# Minibinder design against a Chloroflexota flavin reductase-like protein

The target is a flavin reductase-like domain-containing protein from Chloroflexota.

Target sequence: MTISSEQFKESMRCWASGVAIVTSIYDDVIHGMTVNSFHSISIFPPIIGVTLANDTRTKQMIDNTNVFGVTILSDEQQEISDRFAGRIIDSGNRFEGLQIFVLSSGVPFVKNGLAFFDCIVKYRYELAFSTLFMAEVIATENQPGKPLLYLNREYRYLRD

Starting binder, 63 residues: DIKKKIKRLINRMINIAFDIRSPAYLPELTEEEDEKRREGYREVFAELYRKLIAALAEYRRSQ

Folding the sequences together gives this model.
Amino acid sequence: MTISSEQFKESMRCWASGVAIVTSIYDDVIHGMTVNSFHSISIFPPIIGVTLANDTRTKQMIDNTNVFGVTILSDEQQEISDRFAGRIIDSGNRFEGLQIFVLSSGVPFVKNGLAFFDCIVKYRYELAFSTLFMAEVIATENQPGKPLLYLNREYRYLRD
Amino acid sequence: DIKKKIKRLINRMINIAFDIRSPAYLPELTEEEDEKRREGYREVFAELYRKLIAALAEYRRSQ
Repeated sequence: MTISSEQFKESMRCWASGVAIVTSIYDDVIHGMTVNSFHSISIFPPIIGVTLANDTRTKQMIDNTNVFGVTILSDEQQEISDRFAGRIIDSGNRFEGLQIFVLSSGVPFVKNGLAFFDCIVKYRYELAFSTLFMAEVIATENQPGKPLLYLNREYRYLRD
Repeated sequence: DIKKKIKRLINRMINIAFDIRSPAYLPELTEEEDEKRREGYREVFAELYRKLIAALAEYRRSQ
């Protein structure tokens, strides 16, 4: 017998996290999604992990390209988080009106985040409803700022 | 350039179709909020569909 989905979610709400967006490009189409599943796996080689729901456009695009970007969001980017989570209705292009740049692979990054990871998939573990991607970081940048945080279904902010 | 426009419209519509099914993790929505979100995306999809039909007609005239 396994625990219920609601029991699992209830316990997971106790775990504080940052907020990131995962972005990709496939056939000149760009898309992305908000996650809190970003984590460091290895320093040498430099490997991160993210988990994406299987039934998302971003996951489908990564399946085809094996590349993606991760942007760690600042405390000034709650609107970006809401947009890439689908809480703000967009035109089918979530990047519309945003300044973007690229690093090495050509995936898009939204400007003004705290850190940027350009990633190549090395391993994937597909489950019934989600997939864990483990990816090597081939380029990265960072800048000063305070993170957007997430705890118990709410955005949180560091105090000065 | 009409071919690129058609491709962009199709891909935006695909993005919207996936977004109607919304990821489970962040942020969690109430049932009412999710219903409003889904209806908003359906309206965008319908507008993109009308634009696609117009673009296809233009492409056929250019052949």

The target site includes strand residues V29, H31, T34 and Y150, the D55–Q60 stretch, the G86–R94 loop, and R13 and R153. The binder meets it with two helices and the loop between them.

All structures and outcomes here are computed, with no experimental check. Each design edits the reference, the best binder so far, which changes only when a design ranks better.

## 1. R12E and L26A

R12E with L26A ranks worse than the starting reference. Binder R12, in helix 1, rests against target G92, while binder loop residue L26 covers target T34, V35, N36 and Y150. Charge reversal or lost hydrophobic bulk could be responsible, but the variant's pose is too uncertain to tell.

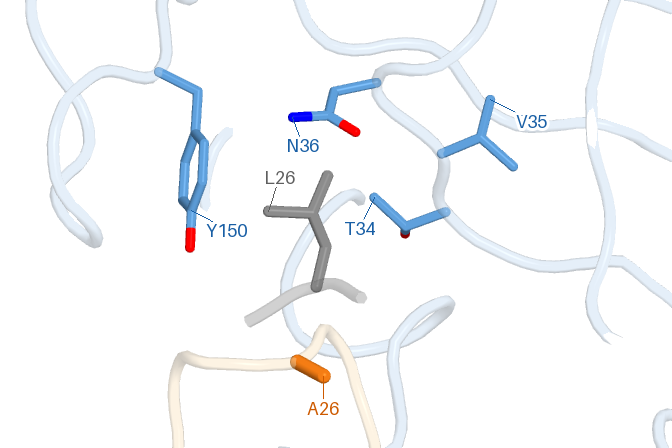
L26A, laid onto the earlier pose, near target T34, V35, N36 and Y150, with the old side chain gray, the new one orange and target residues blue. Dashes in these pictures mark polar contacts in a single prediction; only those that persist from model to model count as bonds in the text.

## 2. P27F and L29H

The loop edits P27F and L29H are predicted to be neutral. Both original residues lie against target R87. Binder F27 also reaches target A85, Y150 and Y155, while H29 only grazes R87. The gain and loss may cancel, or neither may matter much.

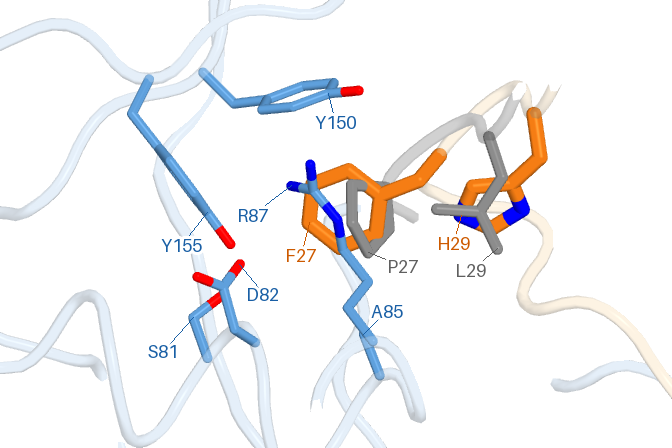
P27F and L29H near target A85, R87, Y150 and Y155.

## 3. Y25F and L29A

Y25F with L29A ranks level with the reference. Binder Y25 has no consistent contact, whereas F25 meets target V35, and binder K7 gains a hydrogen bond to the target D27 backbone. Binder A29 nearly loses target R87, suggesting that the leucine is dispensable.

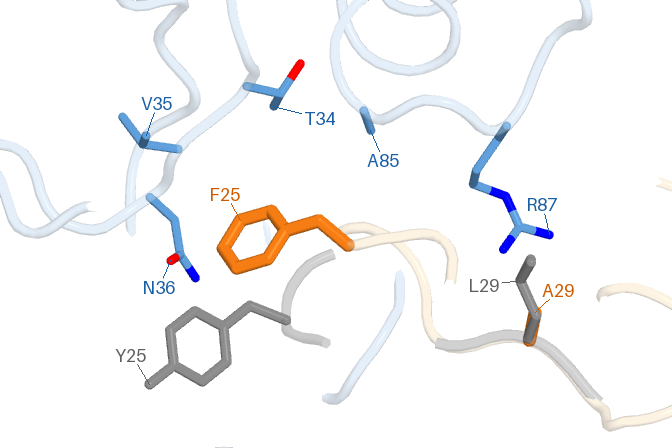
Y25F and L29A near target V35 and R87, with the old binder laid onto the new pose.

## 4. L26K and E33D

L26K and E33D leave the ranking about the same. Binder K26 only skims the target around N36 and Y150, where leucine sat closely, and D33 in helix 2 loses a faint contact with target R87. Binder K7 again bonds to the target D27 backbone. Leucine appears not to be essential here.

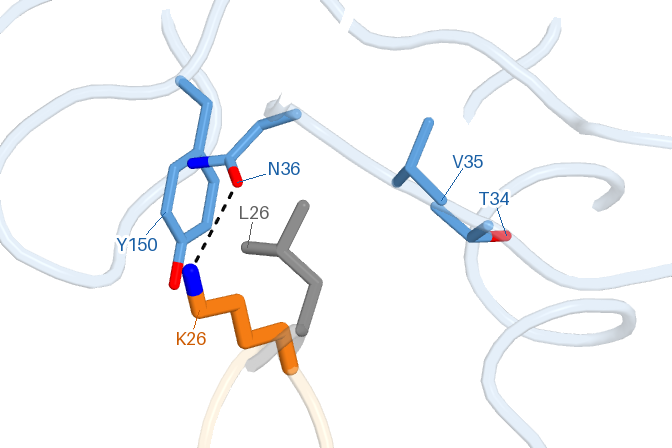
L26K near target T34, V35, N36 and Y150.

## 5. N15E and L29W

N15E with L29W ranks far worse. In helix 1, binder N15 fits against target H31 and G92, hydrogen bonding to R57 and the G92 backbone. Glutamate is longer and cannot donate as the amide does, a plausible cause. With no reliable pose, a bulky binder W29 near target R87 also remains suspect.

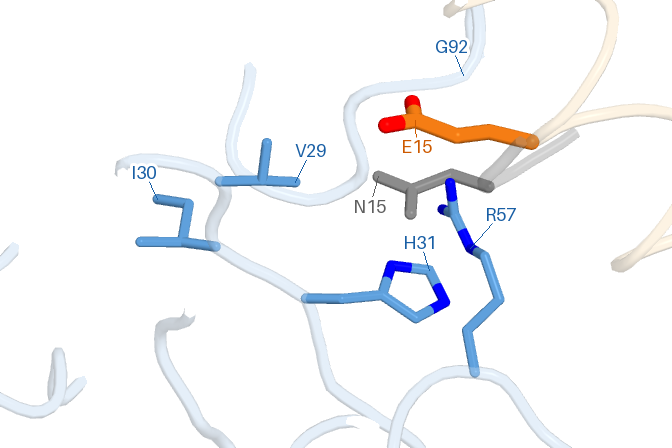
N15E near target H31, R57 and G92.

## 6. L26Y and E28N

The pair L26Y and E28N is predicted to be neutral. Binder Y26 retains contact with target T34 and Y150. Binder N28 stays against target R153 but gives up glutamate's salt bridges to R13 and R153, so these seem unnecessary in this combination.

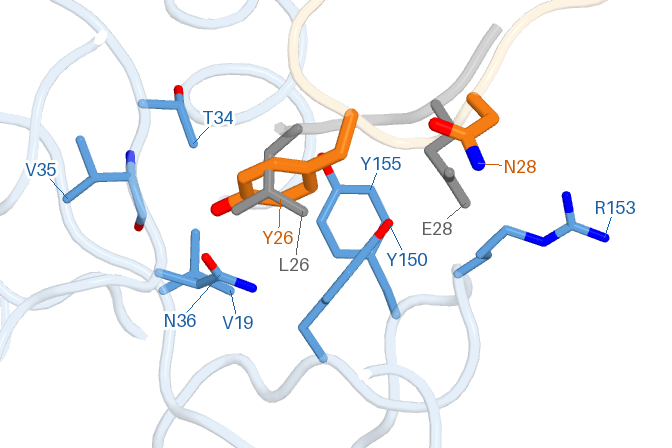
L26Y and E28N near target T34, Y150 and R153.

## 7. F18M and E28T

F18M with E28T is predicted to be deleterious, and its placement is uncertain. Binder F18 in helix 1 lies across target D55, T56, R57 and Q60, a surface that flexible methionine may cover less well. Binder T28 also removes the charge facing target R13 and R153, although design 6 tolerates that loss.

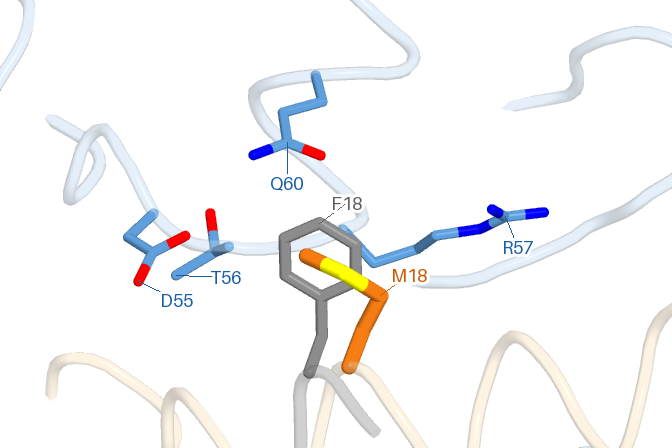
F18M near target D55, T56, R57 and Q60.

## 8. F18L and G40E

F18L with G40E ranks worse, with no dependable pose. Leucine keeps binder position 18 hydrophobic but offers the target D55–Q60 stretch no flat ring. Binder G40 in helix 2 brushes target I89, where glutamate might crowd the interface.

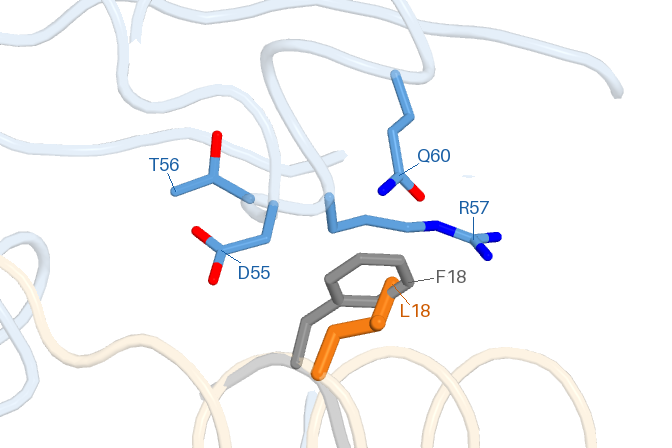
F18L near target D55, T56, R57 and Q60.

## 9. N15Q and V44R

Combining N15Q and V44R ranks far worse. Glutamine preserves the binder's amide, but its extra carbon may misalign the hydrogen bonds to target R57 and G92. Arginine also replaces the compact binder V44, which helix 2 holds against target S91. The unresolved pose cannot separate these effects.

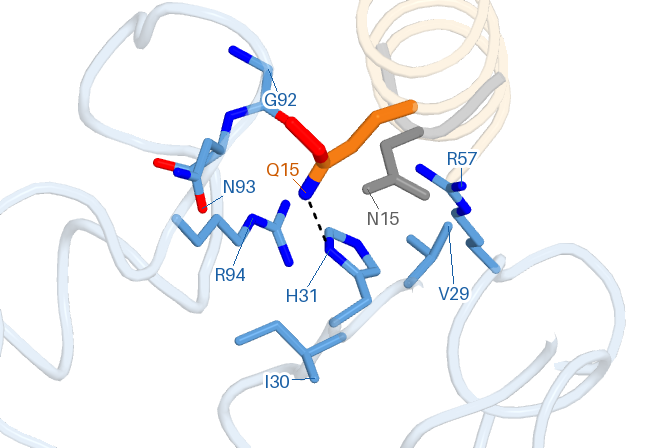
N15Q near target H31, R57 and G92.

## 10. E28S and L29E

E28S with L29E is predicted to be deleterious. The binder's acid moves from a position bridging target R13 and R153 to one beside target R87. No trustworthy pose emerges, and the old contacts do not explain the decline, since both positions accept other substitutions.

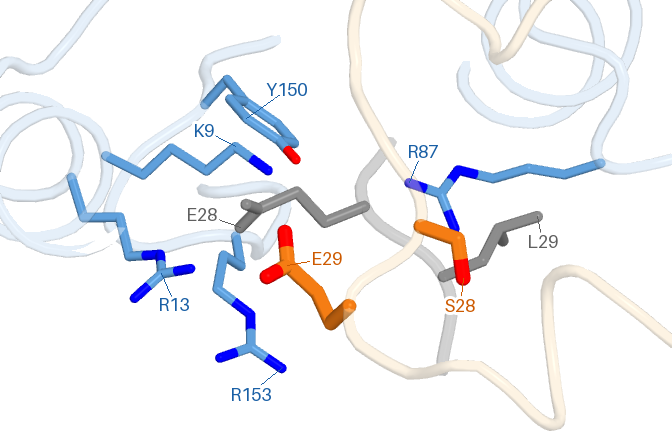
E28S and L29E near target R13, R87 and R153.

## 11. R12N and E33K

R12N with E33K is predicted to be neutral. Binder N12 touches target S91 as well as G92, and K33 makes no steady contact. Binder Y41 trades its hydrogen bond to target D90 for one to the G86 backbone. Binder position 12 apparently does not require a positive charge.

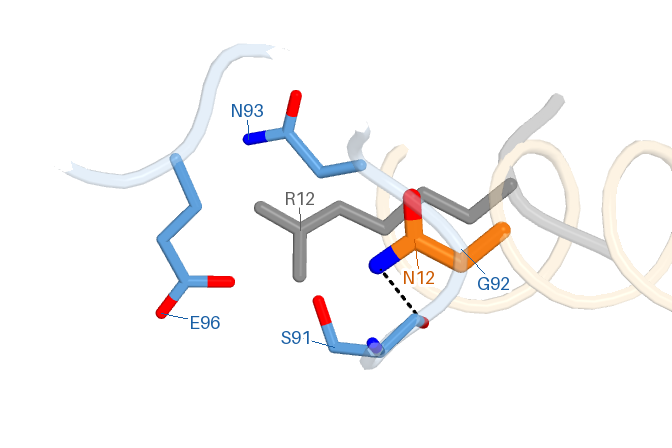
R12N near target S91 and G92.

## 12. D19K and Y25I

With D19K and Y25I, the design ranks far worse and cannot be placed reliably. Binder D19 in helix 1 forms a salt bridge with target R94, despite lying near acidic D90. Lysine would turn that attraction into repulsion. This seems the likelier cause, as binder Y25 lacks steady contacts, though isoleucine could disturb the loop.

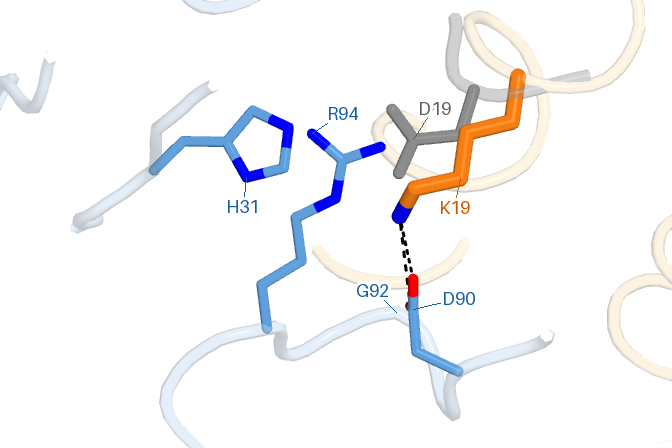
D19K near target D90 and R94.

## 13. R12K and P27G

R12K with P27G ranks better and becomes the reference. Binder K12 stays against target G92 and adds a salt bridge to E96. Binder G27 exchanges proline's contact with target R87 for a backbone hydrogen bond to Y150. Binder Y25 gains a backbone bond to target A85, while L29 leaves R87. Glycine may let the loop settle more closely, but either edit could carry the gain.

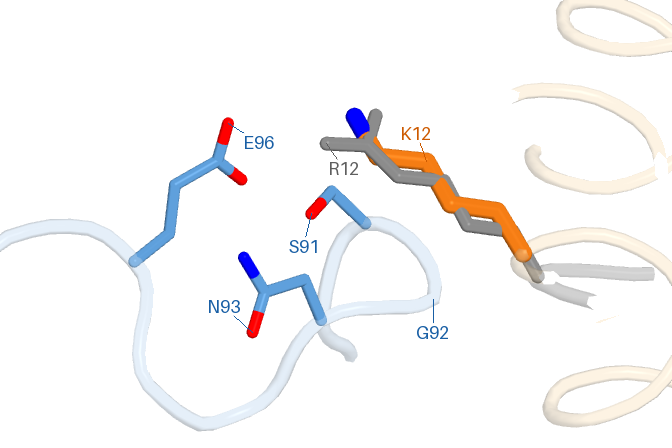
R12K near target G92 and E96.

## 14. S22V and Y25A

The loop edits S22V and Y25A are predicted to be beneficial, and both are kept. Binder V22 rests on target D55, losing serine's hydrogen bond to its backbone. Binder A25 gives up tyrosine's contacts with target M33, T56 and R87, but keeps the backbone bond to A85 and nestles against that residue. Binder A24 now meets target R87, while K7 loses a salt bridge to D27. Loop fit may matter more than side-chain bulk.

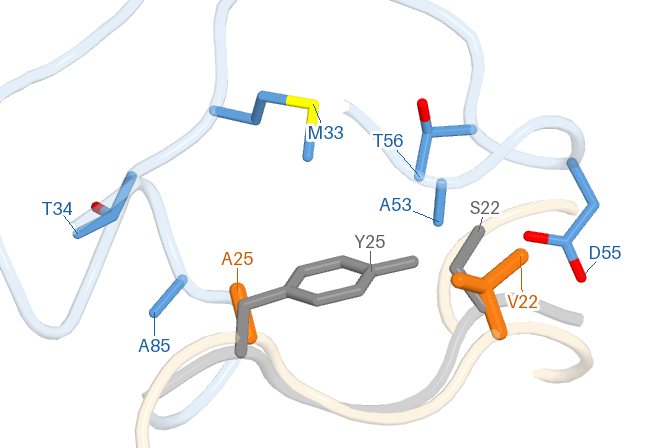
Y25A and S22V near target M33, D55, T56 and A85.

## 15. N11S and G40S

N11S with G40S ranks far worse, leaving the pose in doubt. Binder N11 in helix 1 contacts target V29 and hydrogen bonds to R57, which serine may be too short to reach. Binder S40 also adds a side chain close to target I89.

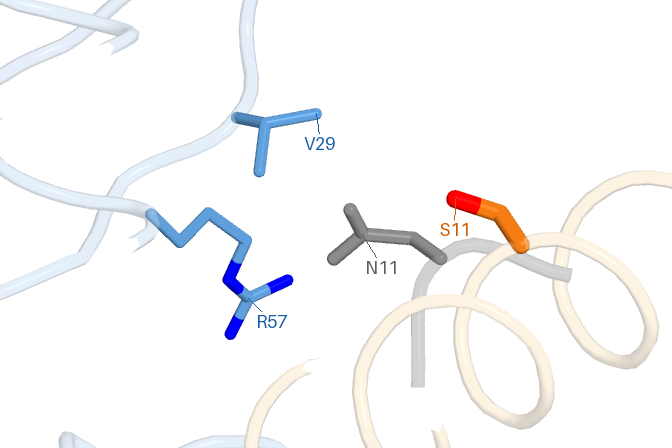
N11S near target V29 and R57.

## 16. F18V and G40S

F18V with G40S also ranks far worse, without a credible pose. Valine would cover much less of target D55–Q60 than binder F18 does, and it is less favorable in helices. G40S is shared with design 15, however, and could account for both declines.

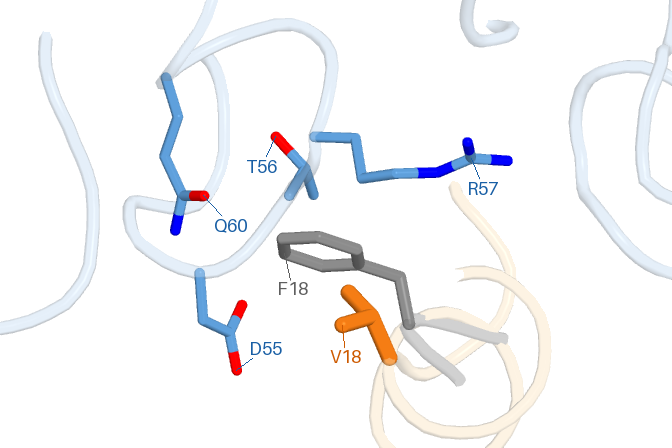
F18V near target D55, T56, R57 and Q60.

## 17. V22N and A24P

V22N with A24P is predicted to be beneficial and gives a new reference. Binder N22 replaces valine's nonpolar contact with hydrogen bonds to the side chain and backbone of target D55. Binder P24 remains against target R87 and may stiffen the loop. Binder K7 regains its salt bridge and backbone bond to target D27, and L26 reaches target V19, while N15 loses some contact with target R57.

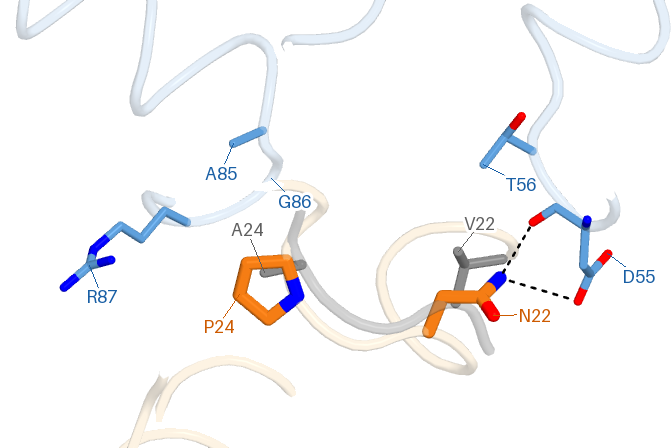
A24P and V22N near target D55 and R87.

## 18. G27D and E28D

G27D with E28D ranks far worse. Binder D27 loses the backbone hydrogen bond to target Y150, and the shorter D28 touches target R153 without forming either salt bridge. Binder L26 also leaves target V19, and Y41 loses its bond to the target G86 backbone. Added negative charge near arginines appears unable to make up for poorer geometry.

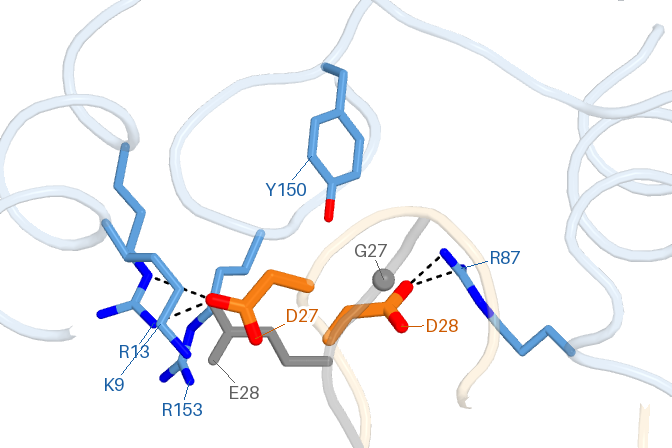
E28D and G27D near target R13, Y150 and R153.

## What the predictions favor

Design 17 is the best overall. It carries R12K, S22N, A24P, Y25A and P27G, ranks far better than the start, and has a confidently predicted interface.

Final binder: DIKKKIKRLINKMINIAFDIRNPPALGELTEEEDEKRREGYREVFAELYRKLIAALAEYRRSQ

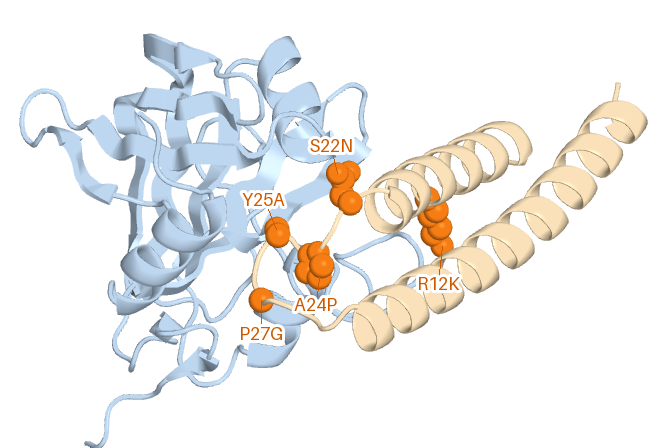
The final complex, with the target pale blue, the binder pale orange and side chains that differ from the start as orange spheres.

Every design pairs edits, so single-position preferences are inferences. In binder helix 1, the predictions favor the amides N11 and N15 for hydrogen bonding around target R57 and G92, aromatic F18 across target D55–Q60, and acidic D19 opposite target R94. Binder K7 and R21 supply positive charges for target D27 and D55.

In the binder loop, they favor polar N22 at target D55, P24 against target R87, and small residues at 25 and 27, whose backbones bond to target A85 and Y150. Binder position 26 accepts leucine, tyrosine or lysine. Binder E28 reaches target R13 and R153, though asparagine is tolerated. In helix 2, binder R37, Y41 and V44 line the target G86–S91 segment, with Y41 offering both a ring and hydrogen bonds.

The changes to avoid are those seen only in lower-ranking designs, chiefly replacing binder N11, N15, F18, D19 or V44, adding a side chain at G40, and placing aspartates at 27 and 28.